Fitting a minibinder to an McjB domain

A tryptophan sits on a helix of this target, in a patch it shares with several phenylalanines and methionines. The target is the microcin J25-processing protein McjB C-terminal domain-containing protein from Microbacteriaceae, and the binder is a 74-residue miniprotein. Every structure and outcome here comes from a structure prediction model, and none was measured.

Target sequence: MEWKAAQWTAQEAVDAMLSMPYEPSRNFKTIWPSMWCEFASIAIAEALRVRALGDWTFVQAGRPGETSGHAWLEYPSDSGKVEYSIDATLHQFARYDEPYFGPGRTPAAAEFTTTNFKGAWRDWPALSFQPLCYAFADATLRQMGEFN

Starting binder: MNLDDLSAEEIFTLAVLYYELAFSSDSDDEPTARLPGGTTIEARRDDDTVRIEVRSPDRPDAVFEFDAGDMLRR

Structure prediction before any mutation:
Amino acid sequence: MEWKAAQWTAQEAVDAMLSMPYEPSRNFKTIWPSMWCEFASIAIAEALRVRALGDWTFVQAGRPGETSGHAWLEYPSDSGKVEYSIDATLHQFARYDEPYFGPGRTPAAAEFTTTNFKGAWRDWPALSFQPLCYAFADATLRQMGEFN
Amino acid sequence: MNLDDLSAEEIFTLAVLYYELAFSSDSDDEPTARLPGGTTIEARRDDDTVRIEVRSPDRPDAVFEFDAGDMLRR
């Protein structure tokens, strides 16, 4: 897996999400990056898969005693250690100024220690929400000029 | 009609309207978007459900229902 290509692909996916047309783009830019962690992570994972940049692990985690959570992507090494992380919405939390695209775990992993799900995002428990995740990822890929 | 029948613009709009309501447990707002070509998308939240209506001049109207986002992060 080529990390610089993966990093570029993740940024392209984010740019596609932010290029949303007309009035909804105004609303998206107003709330970005807050509350988008699952949609963004899933769309990025699909963009990476379509470009043959690996099968990234989707992580959804919470904090003890709280209802709020966070999601990001991890790329494991052959030994199972986290080699890279993509946390495109890390800066939704005030203590962070930027997303995290880099080696090891996102800084958020030290805070969101209660793993609710870890695996291929398609295996994330199916709720009425999952069809929207599929559609959003597909729309992002279409905006990037990619089709599955 | 299912989500696969919607354009990318319609899906992004639907996701934006979903997010405006999904984490606001007590919102009376019914946010609406009007797309070029005459499609309108309206959203409302009823308790733990976000309901989104897509009305188009060229297609049958459709309704989509999703669990609110705060239900997903318990």

That tryptophan is W36. At the start, the binder's first helix lies across it and the target's F39, F129, L132 and F136, while the binder's tail reaches the target's E38. Each trial mutates the running best and is compared with it.

What happens when R73D reverses a charge in the tail? Predicted binding stays about the same. The arginine's salt bridge to the target's E38 goes, and the aspartate rests against T67 instead. The bridge appears dispensable, and the starting design stays.

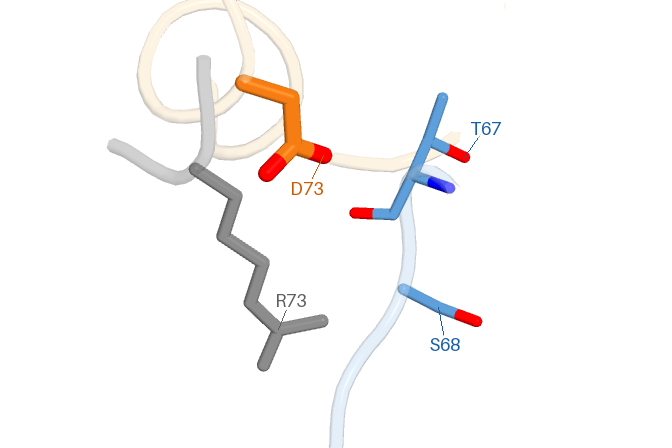
R73D near T67 and S68, with the old binder laid onto the new pose, the old side chain gray, the new one orange and target residues blue. Here and below, any dashes link polar atoms that lie close in one sampled model; the discussion ignores those that don't recur across predictions.

What about R73K, together with A33G in the first strand? Again the model sees no real change, and neither is kept. The lysine keeps the positive charge but trades the bridge for contact with the target's T67 and S68. Position 33 has no steady contact before or after.

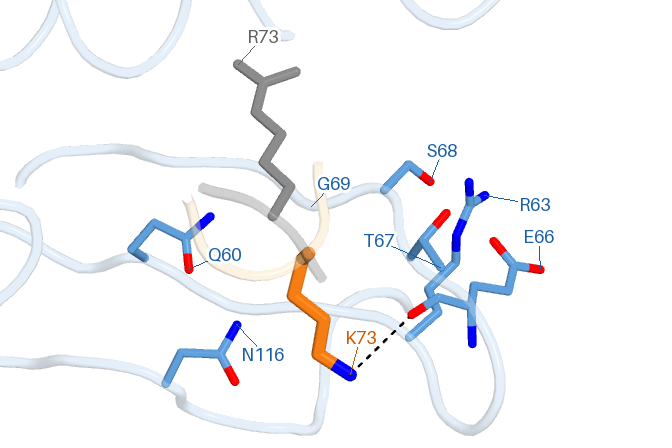
R73K with target residues including T67, S68 and G69.

How do Y18F in the first helix and M71S in the tail fare? They are predicted to strengthen binding, and both enter the running best. Y18 lies against the target's F129 and L132, and F18 adds F39. Shedding the hydroxyl may suit the ring to these oily neighbors. Neither residue at 71 makes steady contact, but the pair cannot be separated for credit.

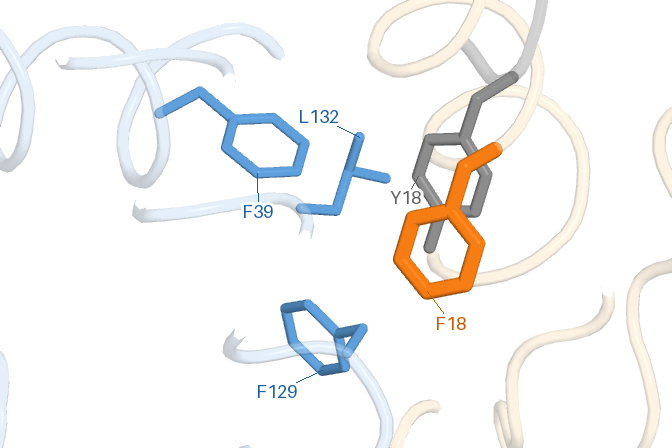
Y18F with the target's F39, F129 and L132.

Does A8V suit the start of the helix? It is predicted to weaken binding and is dropped. Valine keeps alanine's contacts with the target's M20 and A139 and exchanges Q143 for R142. Farther along, the binder's A15, V16 and L17 each lose a contact while salt bridges form to the target's R26. These mixed shifts offer no clear cause.

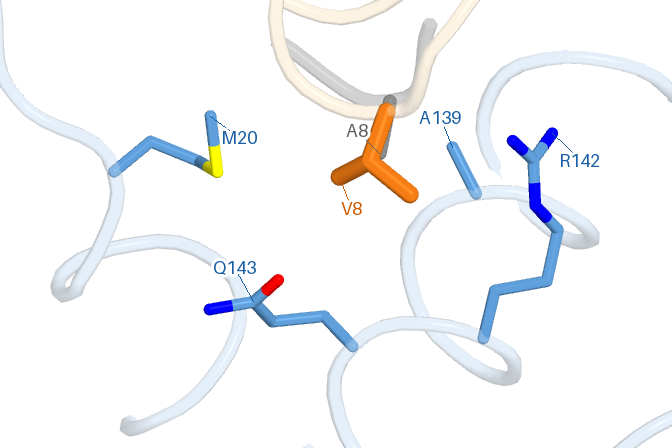
A8V with the target's M20, A139, R142 and Q143.

What do Y19L and F23Y do farther down the helix? The model expects stronger binding, so both are carried forward. Y19 hydrogen-bonds to the target's E38 and touches T30, M35 and F39, whereas leucine settles on W36 and F39. Y23 rests on the target's M35, which F23 only grazes, and the binder's E20 gains a salt bridge to R26. Better nonpolar packing may outweigh the lost hydrogen bond, though either mutation could be responsible.

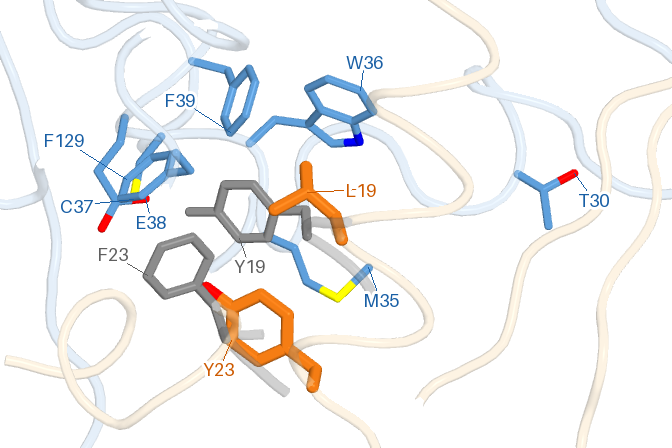
Y19L and F23Y with target residues including M35, W36, E38 and F39.

And if A8V is paired with L19Q? Predicted binding holds level, and the running best stands. Glutamine keeps leucine's contacts with the target's W36 and F39 and adds a hydrogen bond to the backbone of M35. V8 reaches the target's M20 and R142 as well as A139. The extra contacts bring no net gain.

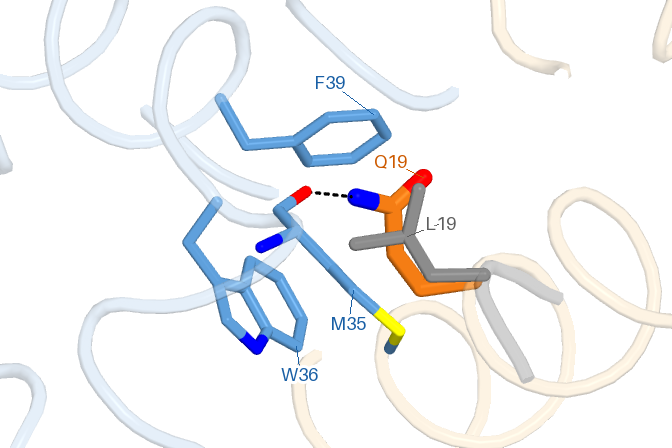
L19Q with the target's M35, W36 and F39.

How does the binder take L14E in the helix and S71L in the tail? The pair is predicted to weaken binding sharply and is discarded. Beforehand, L14 just brushes the target's L132, and S71 brushes W124 and F129. Afterward the model cannot place the binder reliably. A charge beside the oily patch might disturb the interface or the binder's own fold, but S71L may contribute.

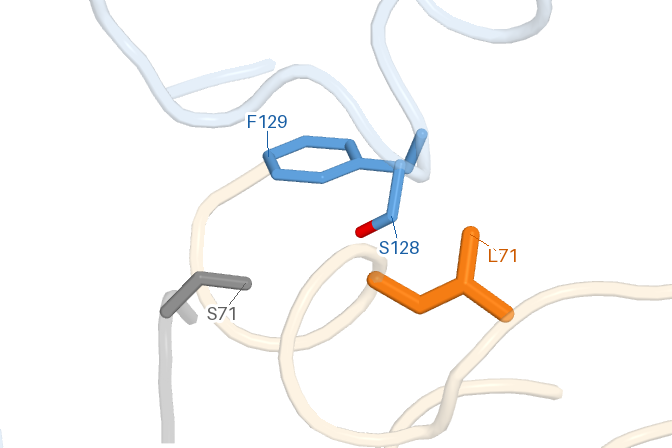
S71L near the target's S128 and F129, with the variant laid onto the earlier design's pose.

What comes of F18M? This single mutation is predicted to weaken binding, so phenylalanine stays. The ring touches the target's F39, F129 and L132, while methionine retains only L132. A flexible chain seems a poor substitute for a flat ring that spans two aromatic neighbors.

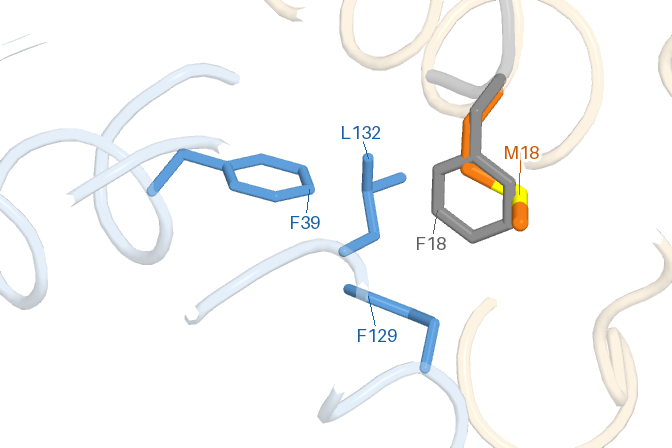
F18M with the target's F39, F129 and L132.

What about L14K with S71P? Predicted binding falls steeply, and both are rejected. Once more, light contacts with the target's L132, W124 and F129 give way to a complex too uncertain to read. Both charges at 14 now accompany a large loss, which suggests the position needs a nonpolar residue. Each comes with a change at 71, however, and proline could constrain the tail.

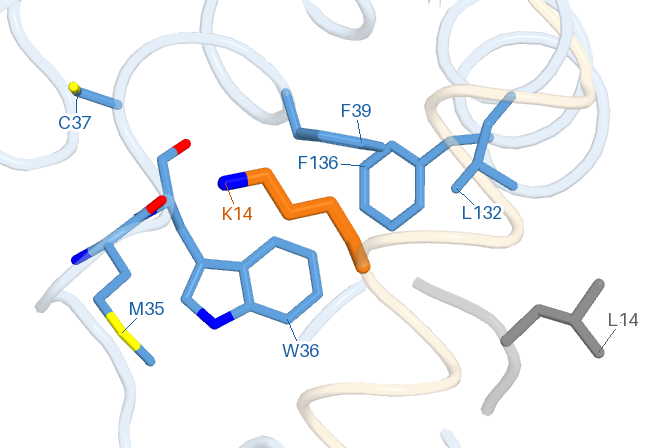
L14K near target residues including F39, L132 and F136, with the variant laid onto the earlier design's pose.

Where do L19F and S71D lead? They leave predicted binding essentially unchanged and are not adopted. F19 covers the target's W36 and F39 just as leucine does. D71 still grazes the target's W124, with A126 replacing F129. Position 71 can evidently take at least one substitution, which modestly adds to the suspicion on position 14.

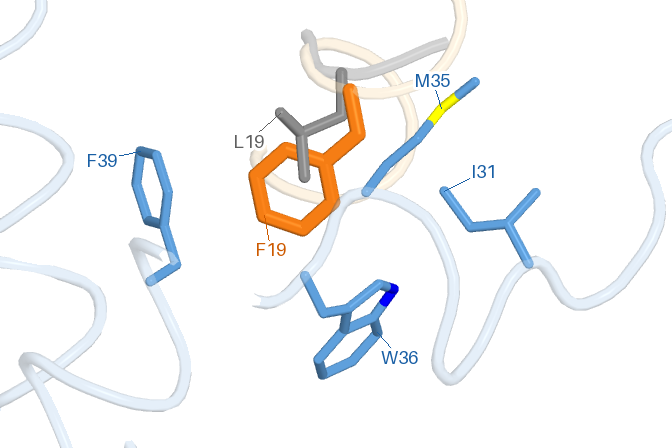
L19F with the target's I31, M35, W36 and F39.

Do the loop mutations P31K and L72A matter? The prediction hardly moves, and neither is retained. Both residues at 31 only skim the target's R26. A72 gives up leucine's contact with the target's F129 and forms hydrogen bonds involving the backbone with E38 and G69. The tail seems to have more than one workable resting place.

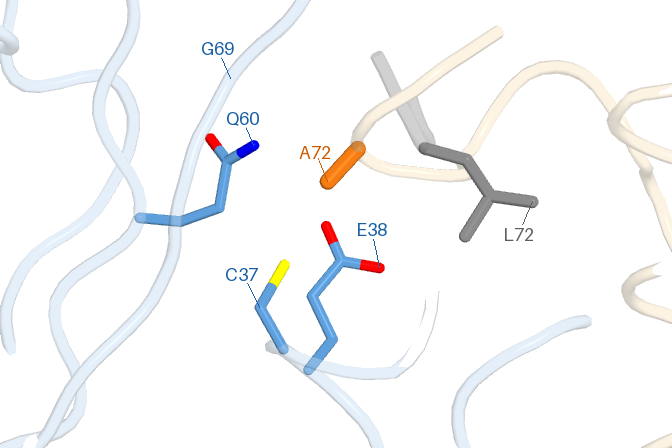
L72A near the target's C37, E38, Q60 and G69, with the old binder laid onto the new pose.

How about L19V with Y23L? The modelled strength is about the same, so the running best remains. Valine keeps the target's W36 but swaps F39 for I31, and L23 touches both I31 and M35. Smaller nonpolar side chains appear able to cover this end of the patch.

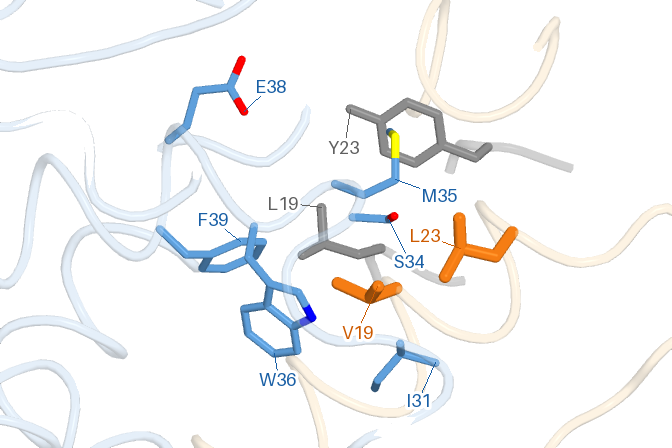
L19V and Y23L with target residues including I31, M35, W36 and F39.

What does A8P do? It has no appreciable effect on predicted binding and is set aside. Like valine, proline adds the target's M20 and R142 to the contact with A139. Proline often fits the first turn of a helix, which may explain the tolerance.

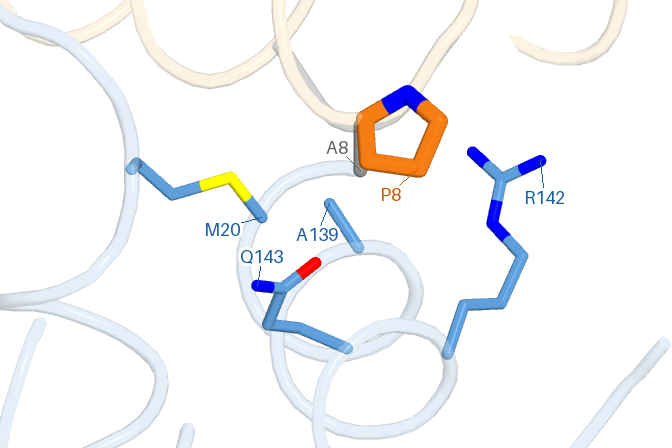
A8P with the target's M20, A139, R142 and Q143.

What follows from L6I, in the loop before the helix? Weaker binding is predicted, and leucine is kept. The backbone of L6 hydrogen-bonds to the target's R142, while I6 scarcely reaches that residue. Isoleucine branches closer to the backbone and may shift the loop enough to break the bond.

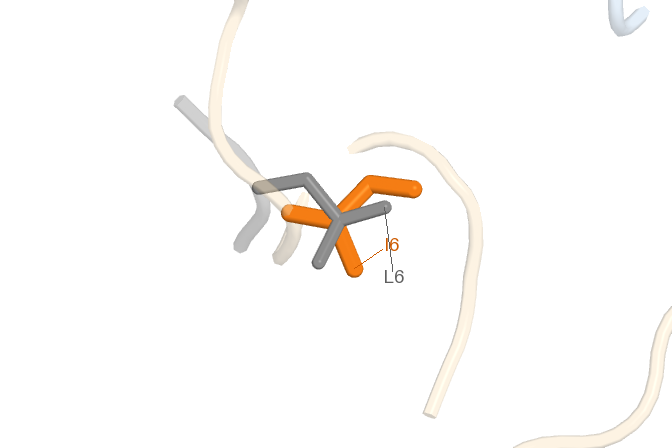
L6I, with no target residue close enough to be drawn.

How does L19R fare? It is predicted to weaken binding and goes no further. Arginine gains a salt bridge to the target's E38 and a hydrogen bond to the backbone of M35, and it touches M35 and F39, but it loses W36. Glutamine, phenylalanine and valine all keep W36 in designs that hold level, so that contact may be worth more than the polar bonds.

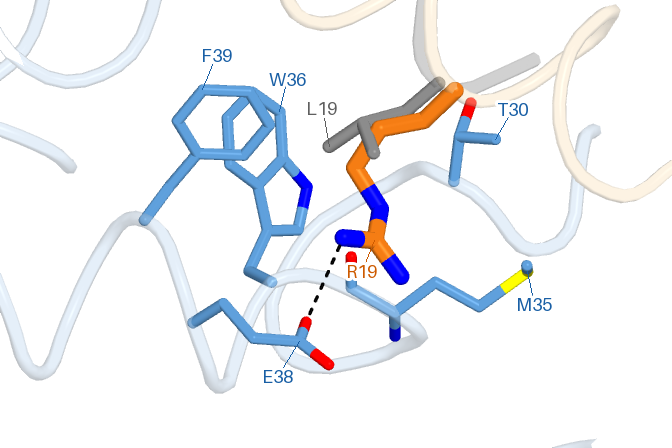
L19R with the target's T30, M35, W36, E38 and F39.

What happens with V16G, in the middle of the helix? The mutation is predicted to strengthen binding and joins the running best. Valine touches the target's R26, F28 and W36, while glycine makes only faint contact with W36. Elsewhere, the binder's L14 gains the target's L132, and its L72 gains W124. Glycine usually destabilizes a helix, but here removing bulk may let the binder seat better.

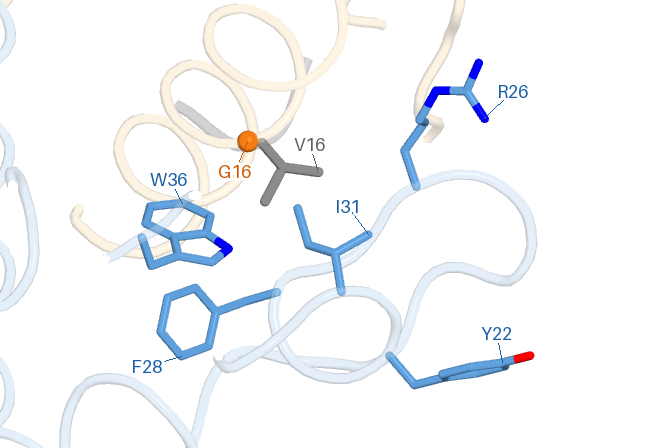
V16G with target residues including R26, F28 and W36.

What do D4T and A8V do on this background? Predicted binding is much as before, and neither is taken up. Position 4, in the opening loop, has no steady contact either way. V8 keeps the target's A139 and trades Q143 for R142, again with no evident benefit.

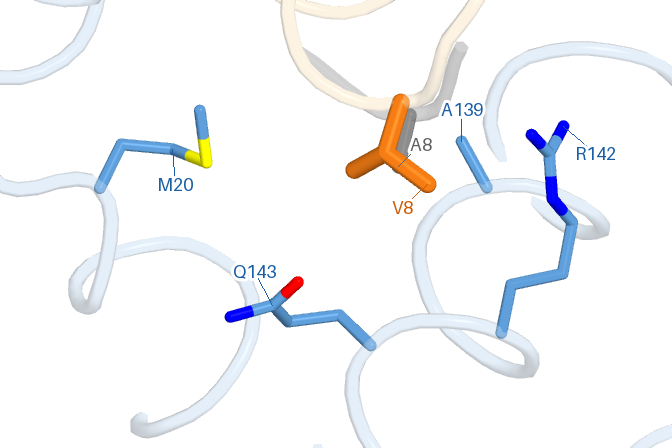
A8V with the target's M20, A139, R142 and Q143.

And S7I, just before the helix, with Y23F? Together they are predicted to weaken binding, so both are left out. Position 7 still only brushes the target's R142, and position 23 still rests on M35. The losses lie elsewhere: the binder's F66 and L72 leave the target's F129, and L72 also leaves W124. Serine often caps a helix and isoleucine cannot, but the contacts do not single out either mutation.

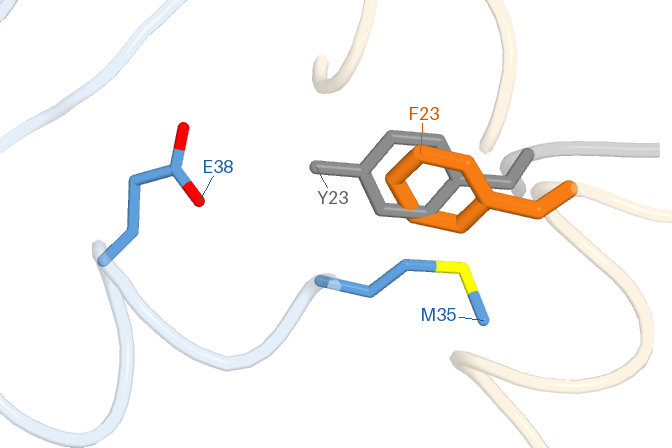
Y23F with the target's M35 and E38.

The best design overall carries V16G, Y18F, Y19L, F23Y and M71S. It is predicted to bind far more strongly than the starting design, and the model is confident in its interface.

Final binder: MNLDDLSAEEIFTLAGLFLELAYSSDSDDEPTARLPGGTTIEARRDDDTVRIEVRSPDRPDAVFEFDAGDSLRR

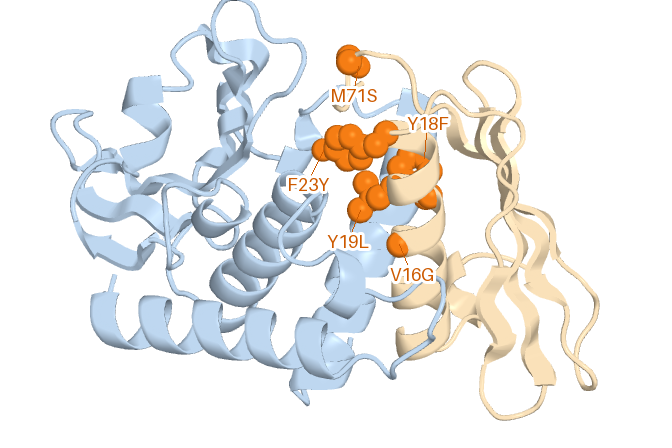
The final complex, with the target pale blue, the binder pale orange and side chains that differ from the start as orange spheres.

The predictions favor a binder that lays a nonpolar helix face across this target's aromatic patch. The binder's I11, F12 and A15, none of them varied here, cover the target's F136 and its neighbors. Position 18 does best with phenylalanine spanning the target's F39, F129 and L132. Position 19 suits an uncharged side chain that touches the target's W36, and tyrosine at 23 serves against M35. Glycine is preferred to valine at 16, and nothing tried beats alanine at 8. At the edges, L6 holds a backbone bond to the target's R142, while the binder's F66 and L72 rest on F129.

The predictions argue against methionine at 18, isoleucine at 6 and arginine at 19. Paired mutations also cast doubt on a charge at 14, leucine or proline at 71, and S7I with Y23F. A salt bridge to the target's E38 appears optional, and is no substitute for a good fit on the aromatic patch.